The target is a Roadblock/LAMTOR2 domain-containing protein, whose residues appear without a prefix: MSVDGFAFTSELPGSTEERRVSATAAAMLALGEQTANEFEHGGLERVFVEGADGYTIVTSAGPEAVLAAIAGKDAKLGLIFLQMGRTAESVKEAMA

The starting antibody Fv, with residues prefixed H: or L: and numbered sequentially along each chain: VH: QVQLKQSGPGLVQPSQSLSITCTVSGFSLSIYNVHWVRQSPGKGLEWLGVIRRSGSTEYNTPFTSRLSINKDNSKSQVFFKMNSLQSNDTAIYYCARLPRIGPKSTSYWGQGTLVTVSA VL: DILLTQSPVILSVSPGERVSFSCRASQSVYMALHWYQQRTNGSPRLLIKYAIALADGIPSRFSGSGSGTDFTLSINSVESEDIADYYCQQSYDGTVTFGAGTKLELK

A model of the two together, with the target as the first chain:
Amino acid sequence: MSVDGFAFTSELPGSTEERRVSATAAAMLALGEQTANEFEHGGLERVFVEGADGYTIVTSAGPEAVLAAIAGKDAKLGLIFLQMGRTAESVKEAMA
Amino acid sequence: QVQLKQSGPGLVQPSQSLSITCTVSGFSLSIYNVHWVRQSPGKGLEWLGVIRRSGSTEYNTPFTSRLSINKDNSKSQVFFKMNSLQSNDTAIYYCARLPRIGPKSTSYWGQGTLVTVSA
Amino acid sequence: DILLTQSPVILSVSPGERVSFSCRASQSVYMALHWYQQRTNGSPRLLIKYAIALADGIPSRFSGSGSGTDFTLSINSVESEDIADYYCQQSYDGTVTFGAGTKLELK
């Protein structure tokens, strides 16, 4: 299985690797939000990047939290989307 | 609408303390961090510190000995206190919500408090 | 400590010209770099977040590019209301750093 999941909040800085992934993920979401607004798609659900050898999926988990999943080409994207949705709700509840 | 409103004295005597209250509306201090930034002709924009949603604080190194930031979430107020002011502390002081993590992160600034430390 | 160096200190341009502002970080901040405008007697106004994303309500003549250590803010056709100071700010580590600013003035 080649899926790595990350959750980031605004509370404390994470490890160096977590900060790198979070900075990139936050930028992806910011541009995605701008794109969704510009084309009137409503609120951003997720950003999805497909490379030759894998995927990166990013979503918000409330106003100050971000989730990212990095997965190989053989990953089941539908399952990843469902799990990220459940995790986002758990993070929103924990931070409320 | 998100607003940060600042209050406090604008004229301070040397060696005295500065106190500014930042009253926020349109967002919760239990969710968002609040930063303090000052601006002077000699140094431009200078970050002073942050109070986080949890209540933890971090201060810029030159200010750690004389800066204290506190808050009251139920009153939506952040309290800034800096001791031992000198003439080079003359600046406009801002409370602000700055971009950080999260895709909807943006910035909101208070109106600024001009603080003059008389010679 | 992450230092942000802005250049030049002053840009003098004519209306309608394209202008670019440089910000260099002492270590990689990846995309965690933001640009602000400050007009005389005003508070800073966010222009660009995360190096490239236009903030709400900012005209499309503003754009941002770069990642890592080298960042650029551009105005593709300068207007008189763009006369201001421009600052970069990083949010990568647990602290915040601002650049010293670049002043934009009209010839």

Every structure and outcome here is a computer prediction, with nothing measured in a lab.

## Variant 1

How does L:Lys49Tyr + L:Asp93Ser rate as a change to binding?

Harmful, the prediction says. Framework residue L:Lys49 rests on Ala30, and L:Asp93 in CDR-L3 grazes Arg19. Both charges go, but the variant has no reliable pose to show which matters.

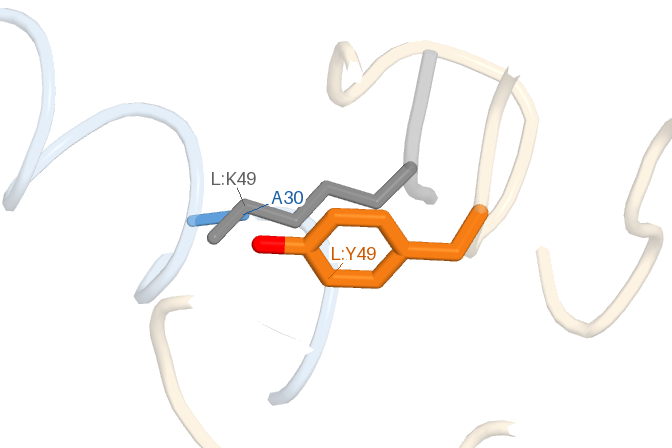
L:Lys49Tyr beside Ala30, with the old side chain gray, the new one orange and the target blue. Dashes in these pictures mark polar contacts in a single prediction; only those that persist from model to model count as bonds in the text.

## Variant 2

What happens to binding with H:Pro103Asp + L:Asp93Leu?

It is predicted to fall. H:Pro103 in CDR-H3 lies against Leu29 and Ser60. A carboxylate may suit the nonpolar leucine poorly, though the new pose is uncertain and L:Asp93 changes too.

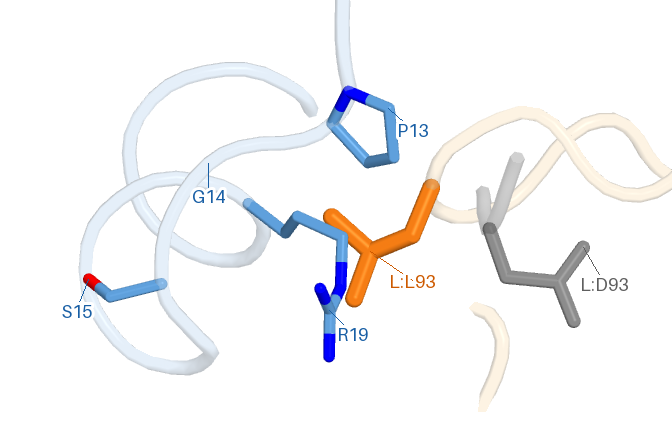
L:Asp93Leu laid onto the parent's pose, near Pro13 and Arg19.

## Variant 3

What would you expect H:Gly102Ala + H:Pro103Arg to do to binding?

Weaken it, by prediction. H:Gly102 skims Pro63 and Val66, so enlarging it and its neighbour may crowd CDR-H3. No dependable pose confirms this.

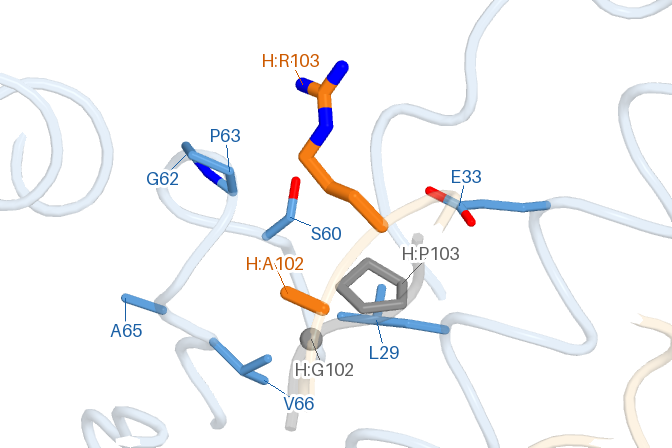
H:Gly102Ala + H:Pro103Arg among Leu29, Ser60, Pro63 and Val66.

## Variant 4

Tighter or looser after L:Ala32Lys + L:Leu54Gln?

Much looser, as modelled, with no clear pose. In the parent sequence, L:Ala32 in CDR-L1 brushes Ala23, and the backbone of L:Leu54 in CDR-L2 hydrogen-bonds to Gln34. A long, charged lysine may not fit against the target helix.

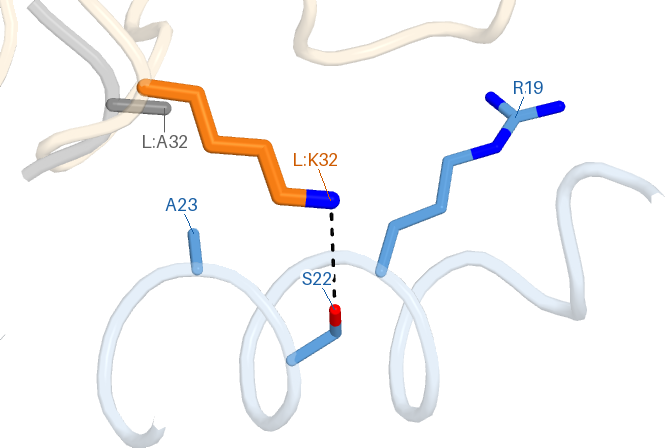
L:Ala32Lys near Arg19, Ser22 and Ala23.

## Variant 5

How would you rate H:Arg52Trp + L:Gly94Tyr?

Beneficial to predicted binding, and both mutations enter the parent sequence. In CDR-H2, H:Arg52 touches Glu11 and Leu12 and bonds to the Glu11 backbone; tryptophan instead lies against Ser10 and Glu11. In CDR-L3, L:Tyr94 reaches Leu12, where glycine only grazes Pro13, and L:Asp93 gains a salt bridge to Arg19. Aromatic cover for this target loop plausibly helps.

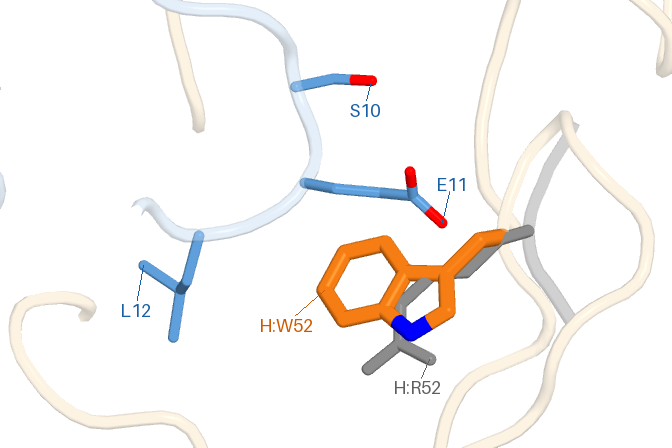
H:Arg52Trp beside Ser10, Glu11 and Leu12.

## Variant 6

Where does binding go with H:Lys104His + L:Lys49Val?

It is expected to stay put, and the parent sequence stands. H:Lys104 in CDR-H3 trades its salt bridge with Glu33 for packing and a backbone hydrogen bond, which may compensate. L:Val49 scarcely reaches Ala30, and H:Arg100 loses its packing against Ser10.

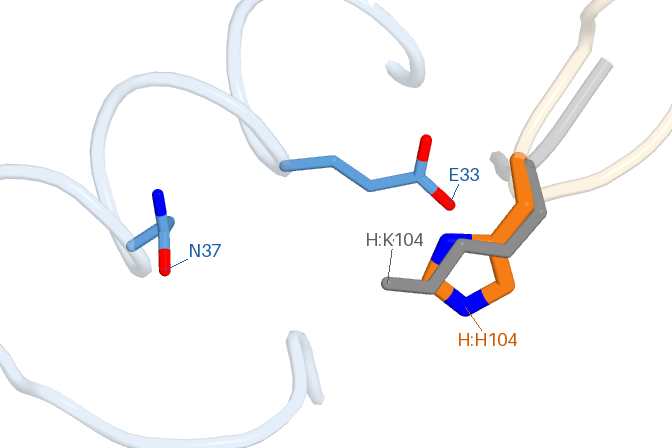
H:Lys104His near Glu33 and Asn37.

## Variant 7

What, if anything, should L:Tyr30Asp + L:Tyr94Arg do?

Next to nothing to computed binding, so neither is kept. In CDR-L1, L:Tyr30 leans on Arg20, whereas aspartate meets Ala23 and hydrogen-bonds to Thr24. L:Arg94 replaces packing against Leu12 with a bond to its backbone and a Glu11 salt bridge. The new polar contacts may only repay the cost of shedding water.

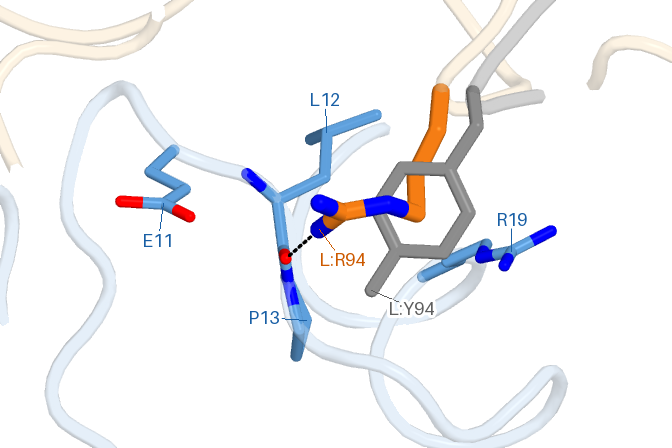
L:Tyr94Arg near Glu11, Leu12 and Pro13.

## Variant 8

Does H:Asn33Gln + H:Arg100Asn tighten or loosen binding?

It tightens in the prediction, and both mutations carry forward. H:Asn33 in CDR-H1 and H:Arg100 in CDR-H3 give up hydrogen bonds to Ser10, which the H:Ile101 backbone now engages. H:Asn100 bonds to Glu64 and the Pro63 backbone, while L:Tyr94 leaves Leu12. The shorter amide may seat CDR-H3 better between the two target loops, though neither mutation is tested alone.

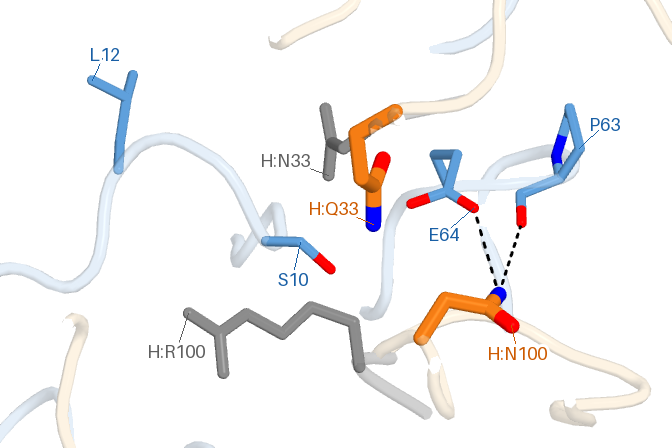
H:Asn33Gln + H:Arg100Asn with Ser10, Pro63 and Glu64.

## Variant 9

What is the verdict on L:Ala32Arg + L:Tyr94Phe?

Very harmful to modelled binding, with no trustworthy pose. L:Tyr94 now touches Glu11 and Pro13 and bonds to the Glu11 backbone, which a phenylalanine side chain cannot do. Arginine, like lysine earlier, may be too large beside Ala23.

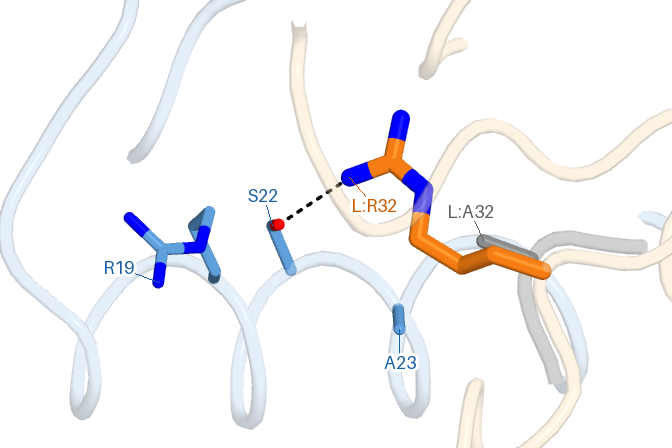
L:Ala32Arg near Arg19, Ser22 and Ala23.

## Variant 10

What becomes of binding with L:Tyr50Ser + L:Asp93Phe?

It is predicted to drop sharply. The mutations remove a CDR-L2 ring that covers Ala26 and Ala27, and the charge that pairs with Arg19. Either loss could matter, as the new pose is unresolved.

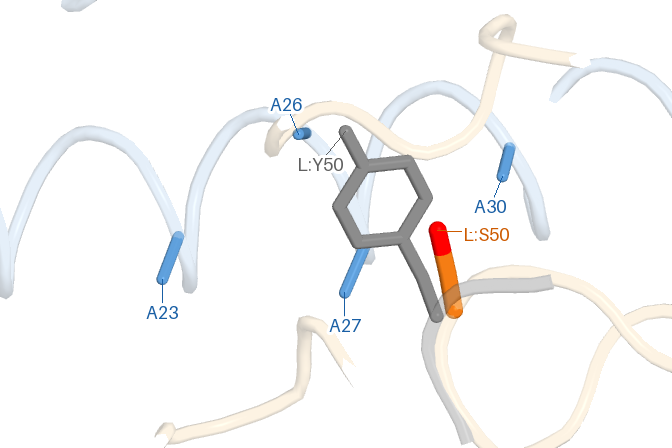
L:Tyr50Ser laid onto the parent's pose, near Ala26 and Ala27.

## Variant 11

What effect would you expect from H:Tyr32Ile + L:Tyr92Trp?

Much weaker binding, as computed. L:Trp92 in CDR-L3 spreads beyond Arg19 to Thr16, Arg20 and Ala23, but H:Ile32 in CDR-H1 hardly reaches Glu64, where tyrosine packs. H:Ile31 also loses Pro63, and H:Arg53 its bond to Met95. These losses seem to outweigh both the wider contact and a new salt bridge from H:Arg97 to Glu64.

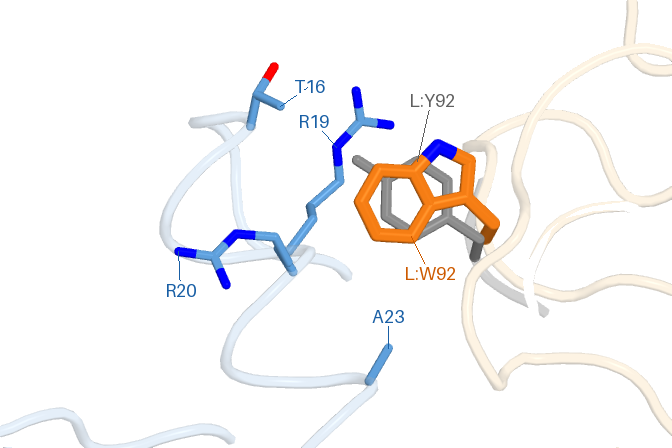
L:Tyr92Trp among Thr16, Arg19, Arg20 and Ala23.

## Variant 12

Tighter or looser with H:Ser54Leu + L:Ile52Asp?

Far looser, by prediction. Leucine lacks the hydroxyl that H:Ser54 in CDR-H2 offers Glu11, and aspartate puts a charge where L:Ile52 in CDR-L2 meets Leu31. Both look mismatched, though there is no firm pose to check.

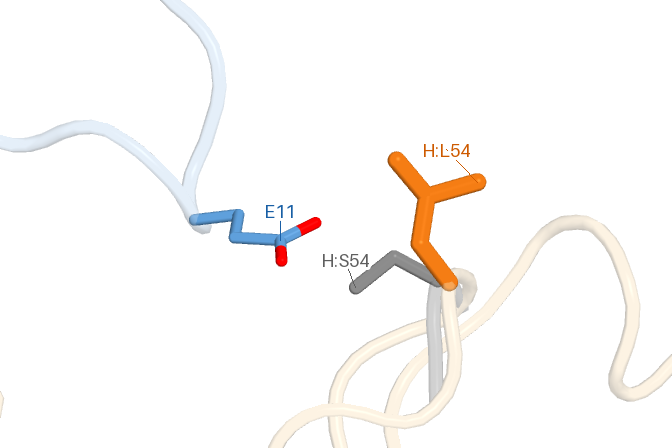
H:Ser54Leu laid onto the parent's pose, beside Glu11.

## Variant 13

How does H:Trp52Leu + H:Pro103Phe rate?

Harmful to expected binding. H:Leu52 keeps Glu11 but loses Ser10. H:Phe103 holds Leu29 and Ser60 and adds Leu44, yet gives up Gly62 and Pro63. H:Ile101 also loses its backbone bond to Ser10, suggesting a poorer fit against both target loops.

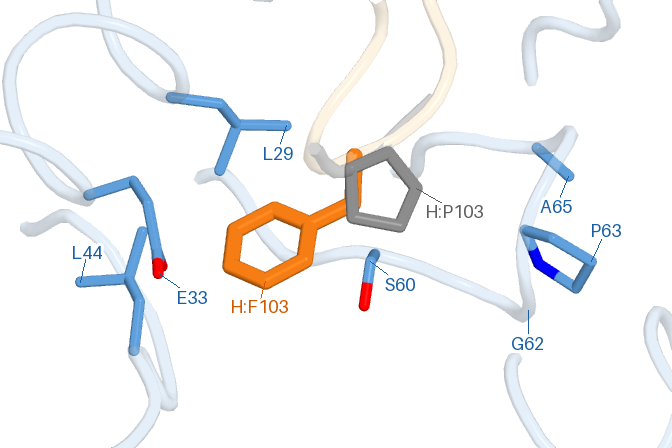
H:Pro103Phe among Leu29, Leu44, Ser60 and Pro63.

## Variant 14

How does binding respond to H:Ile31His + H:Gly102Arg?

It falls steeply in the model. In CDR-H1, H:His31 contacts Glu64 instead of Pro63. H:Arg102 presses on both, which glycine only skims, and bonds to the Pro63 backbone. The newcomers may displace better partners, since H:Tyr32 loses its packing against Glu64 and H:Asn100 its hydrogen bond there.

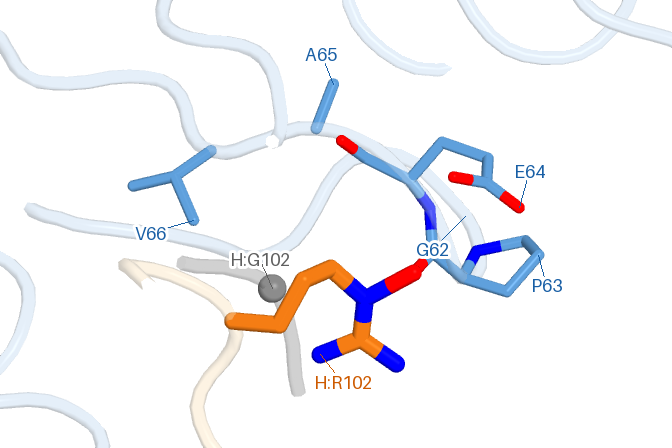
H:Gly102Arg near Pro63, Glu64 and Val66.

## Variant 15

What should H:Arg53Ser + H:Ser54Asp do to binding strength?

Reduce it greatly, the prediction says. H:Ser53 bonds to the Glu11 backbone, abandoning the arginine's hold on Met95. H:Asp54 lies against Leu12 without the serine's bond to Glu11, perhaps because the two acids repel. H:Trp52 also loses Ser10, and H:Pro103 loses Leu29.

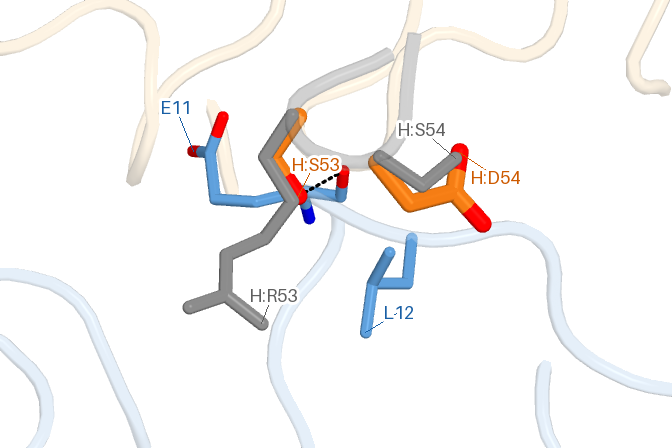
H:Arg53Ser + H:Ser54Asp near Glu11 and Leu12, with the parent laid onto the new pose.

## Variant 16

Is binding tighter or looser after L:Tyr30Ser + L:Tyr92Phe?

Tighter, as predicted, and both join the parent sequence. L:Ser30 only brushes Arg20, where tyrosine packs, while L:Phe92 covers Arg20 as well as Arg19. The smaller neighbour may let this ring settle along both arginines.

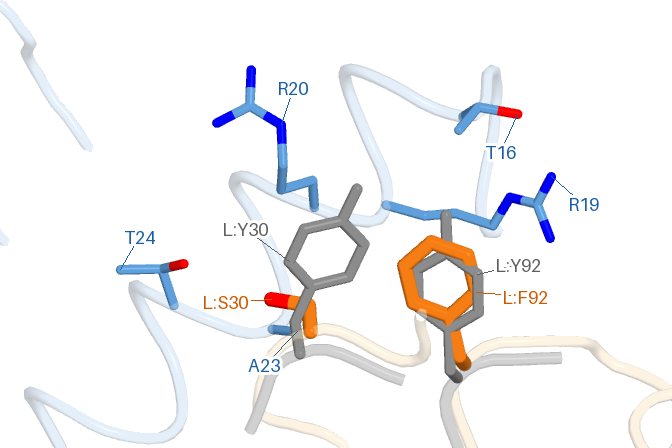
L:Tyr30Ser + L:Tyr92Phe near Arg19, Arg20 and Thr24.

## Variant 17

How would you judge H:Trp52Arg + L:Ala53Leu?

Very harmful to predicted binding. L:Leu53 in CDR-L2 extends from Ala30 to Leu31, but the restored H:Arg52 keeps only Glu11. H:Ile101 loses its backbone bond to Ser10, as in the H:Leu52 variant, hinting that tryptophan supports this arrangement.

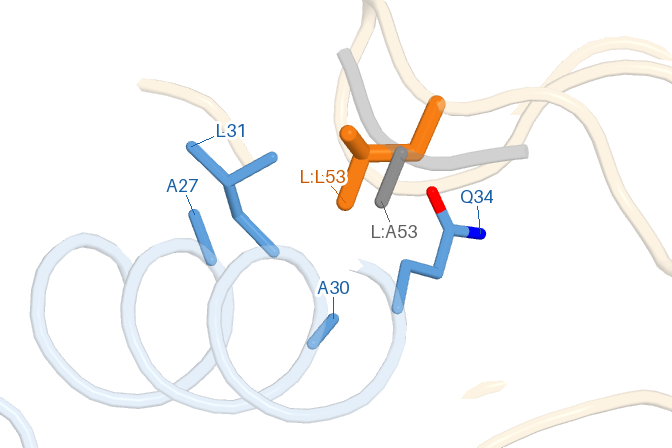
L:Ala53Leu near Ala30, Leu31 and Gln34.

## The final design

Which sequence comes out best?

Variant 16, predicted to bind far better than the start. It carries H:Asn33Gln + H:Arg52Trp + H:Arg100Asn + L:Tyr30Ser + L:Tyr92Phe + L:Gly94Tyr.

Its sequence: VH: QVQLKQSGPGLVQPSQSLSITCTVSGFSLSIYQVHWVRQSPGKGLEWLGVIWRSGSTEYNTPFTSRLSINKDNSKSQVFFKMNSLQSNDTAIYYCARLPNIGPKSTSYWGQGTLVTVSA VL: DILLTQSPVILSVSPGERVSFSCRASQSVSMALHWYQQRTNGSPRLLIKYAIALADGIPSRFSGSGSGTDFTLSINSVESEDIADYYCQQSFDYTVTFGAGTKLELK

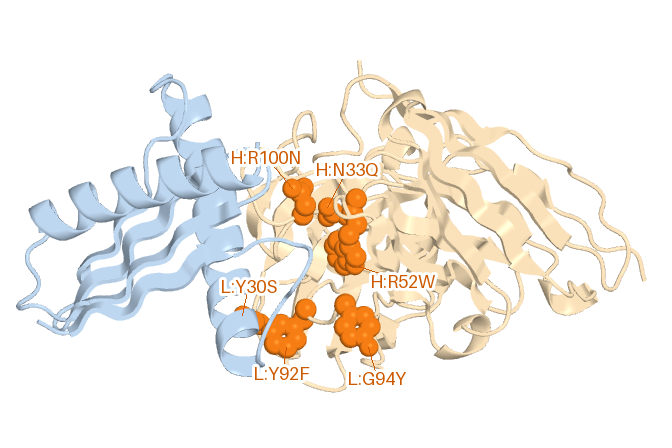
The final complex, with the target pale blue, the binder pale orange and the mutated side chains as orange spheres.

## Design lessons

What does this target want from a binder?

The predictions favor a compact CDR-H3, with hydrophobic H:Ile101 against Phe8, Ser22 and Val66, glycine at H:102, H:Pro103 against Leu29 and Pro63, and a short amide at H:100 sharing Glu64 with H:Tyr32. In CDR-H2 they favor a broad ring at H:52 over Ser10 and Glu11, H:Arg53 reaching Met95, and a small hydrogen-bond donor at H:54.

Along the target's helical face, they favor L:Tyr50 over Ala26 and Ala27, L:Phe92 against Arg19 and Arg20 with a small residue at L:30, and L:Asp93 paired with Arg19.

They disfavor long, positively charged side chains at L:32, acids at H:54 or L:52, and added bulk that gains contacts while disturbing those at Ser10, Pro63 or Glu64. Because every mutation comes in a pair, each single-position preference remains an inference.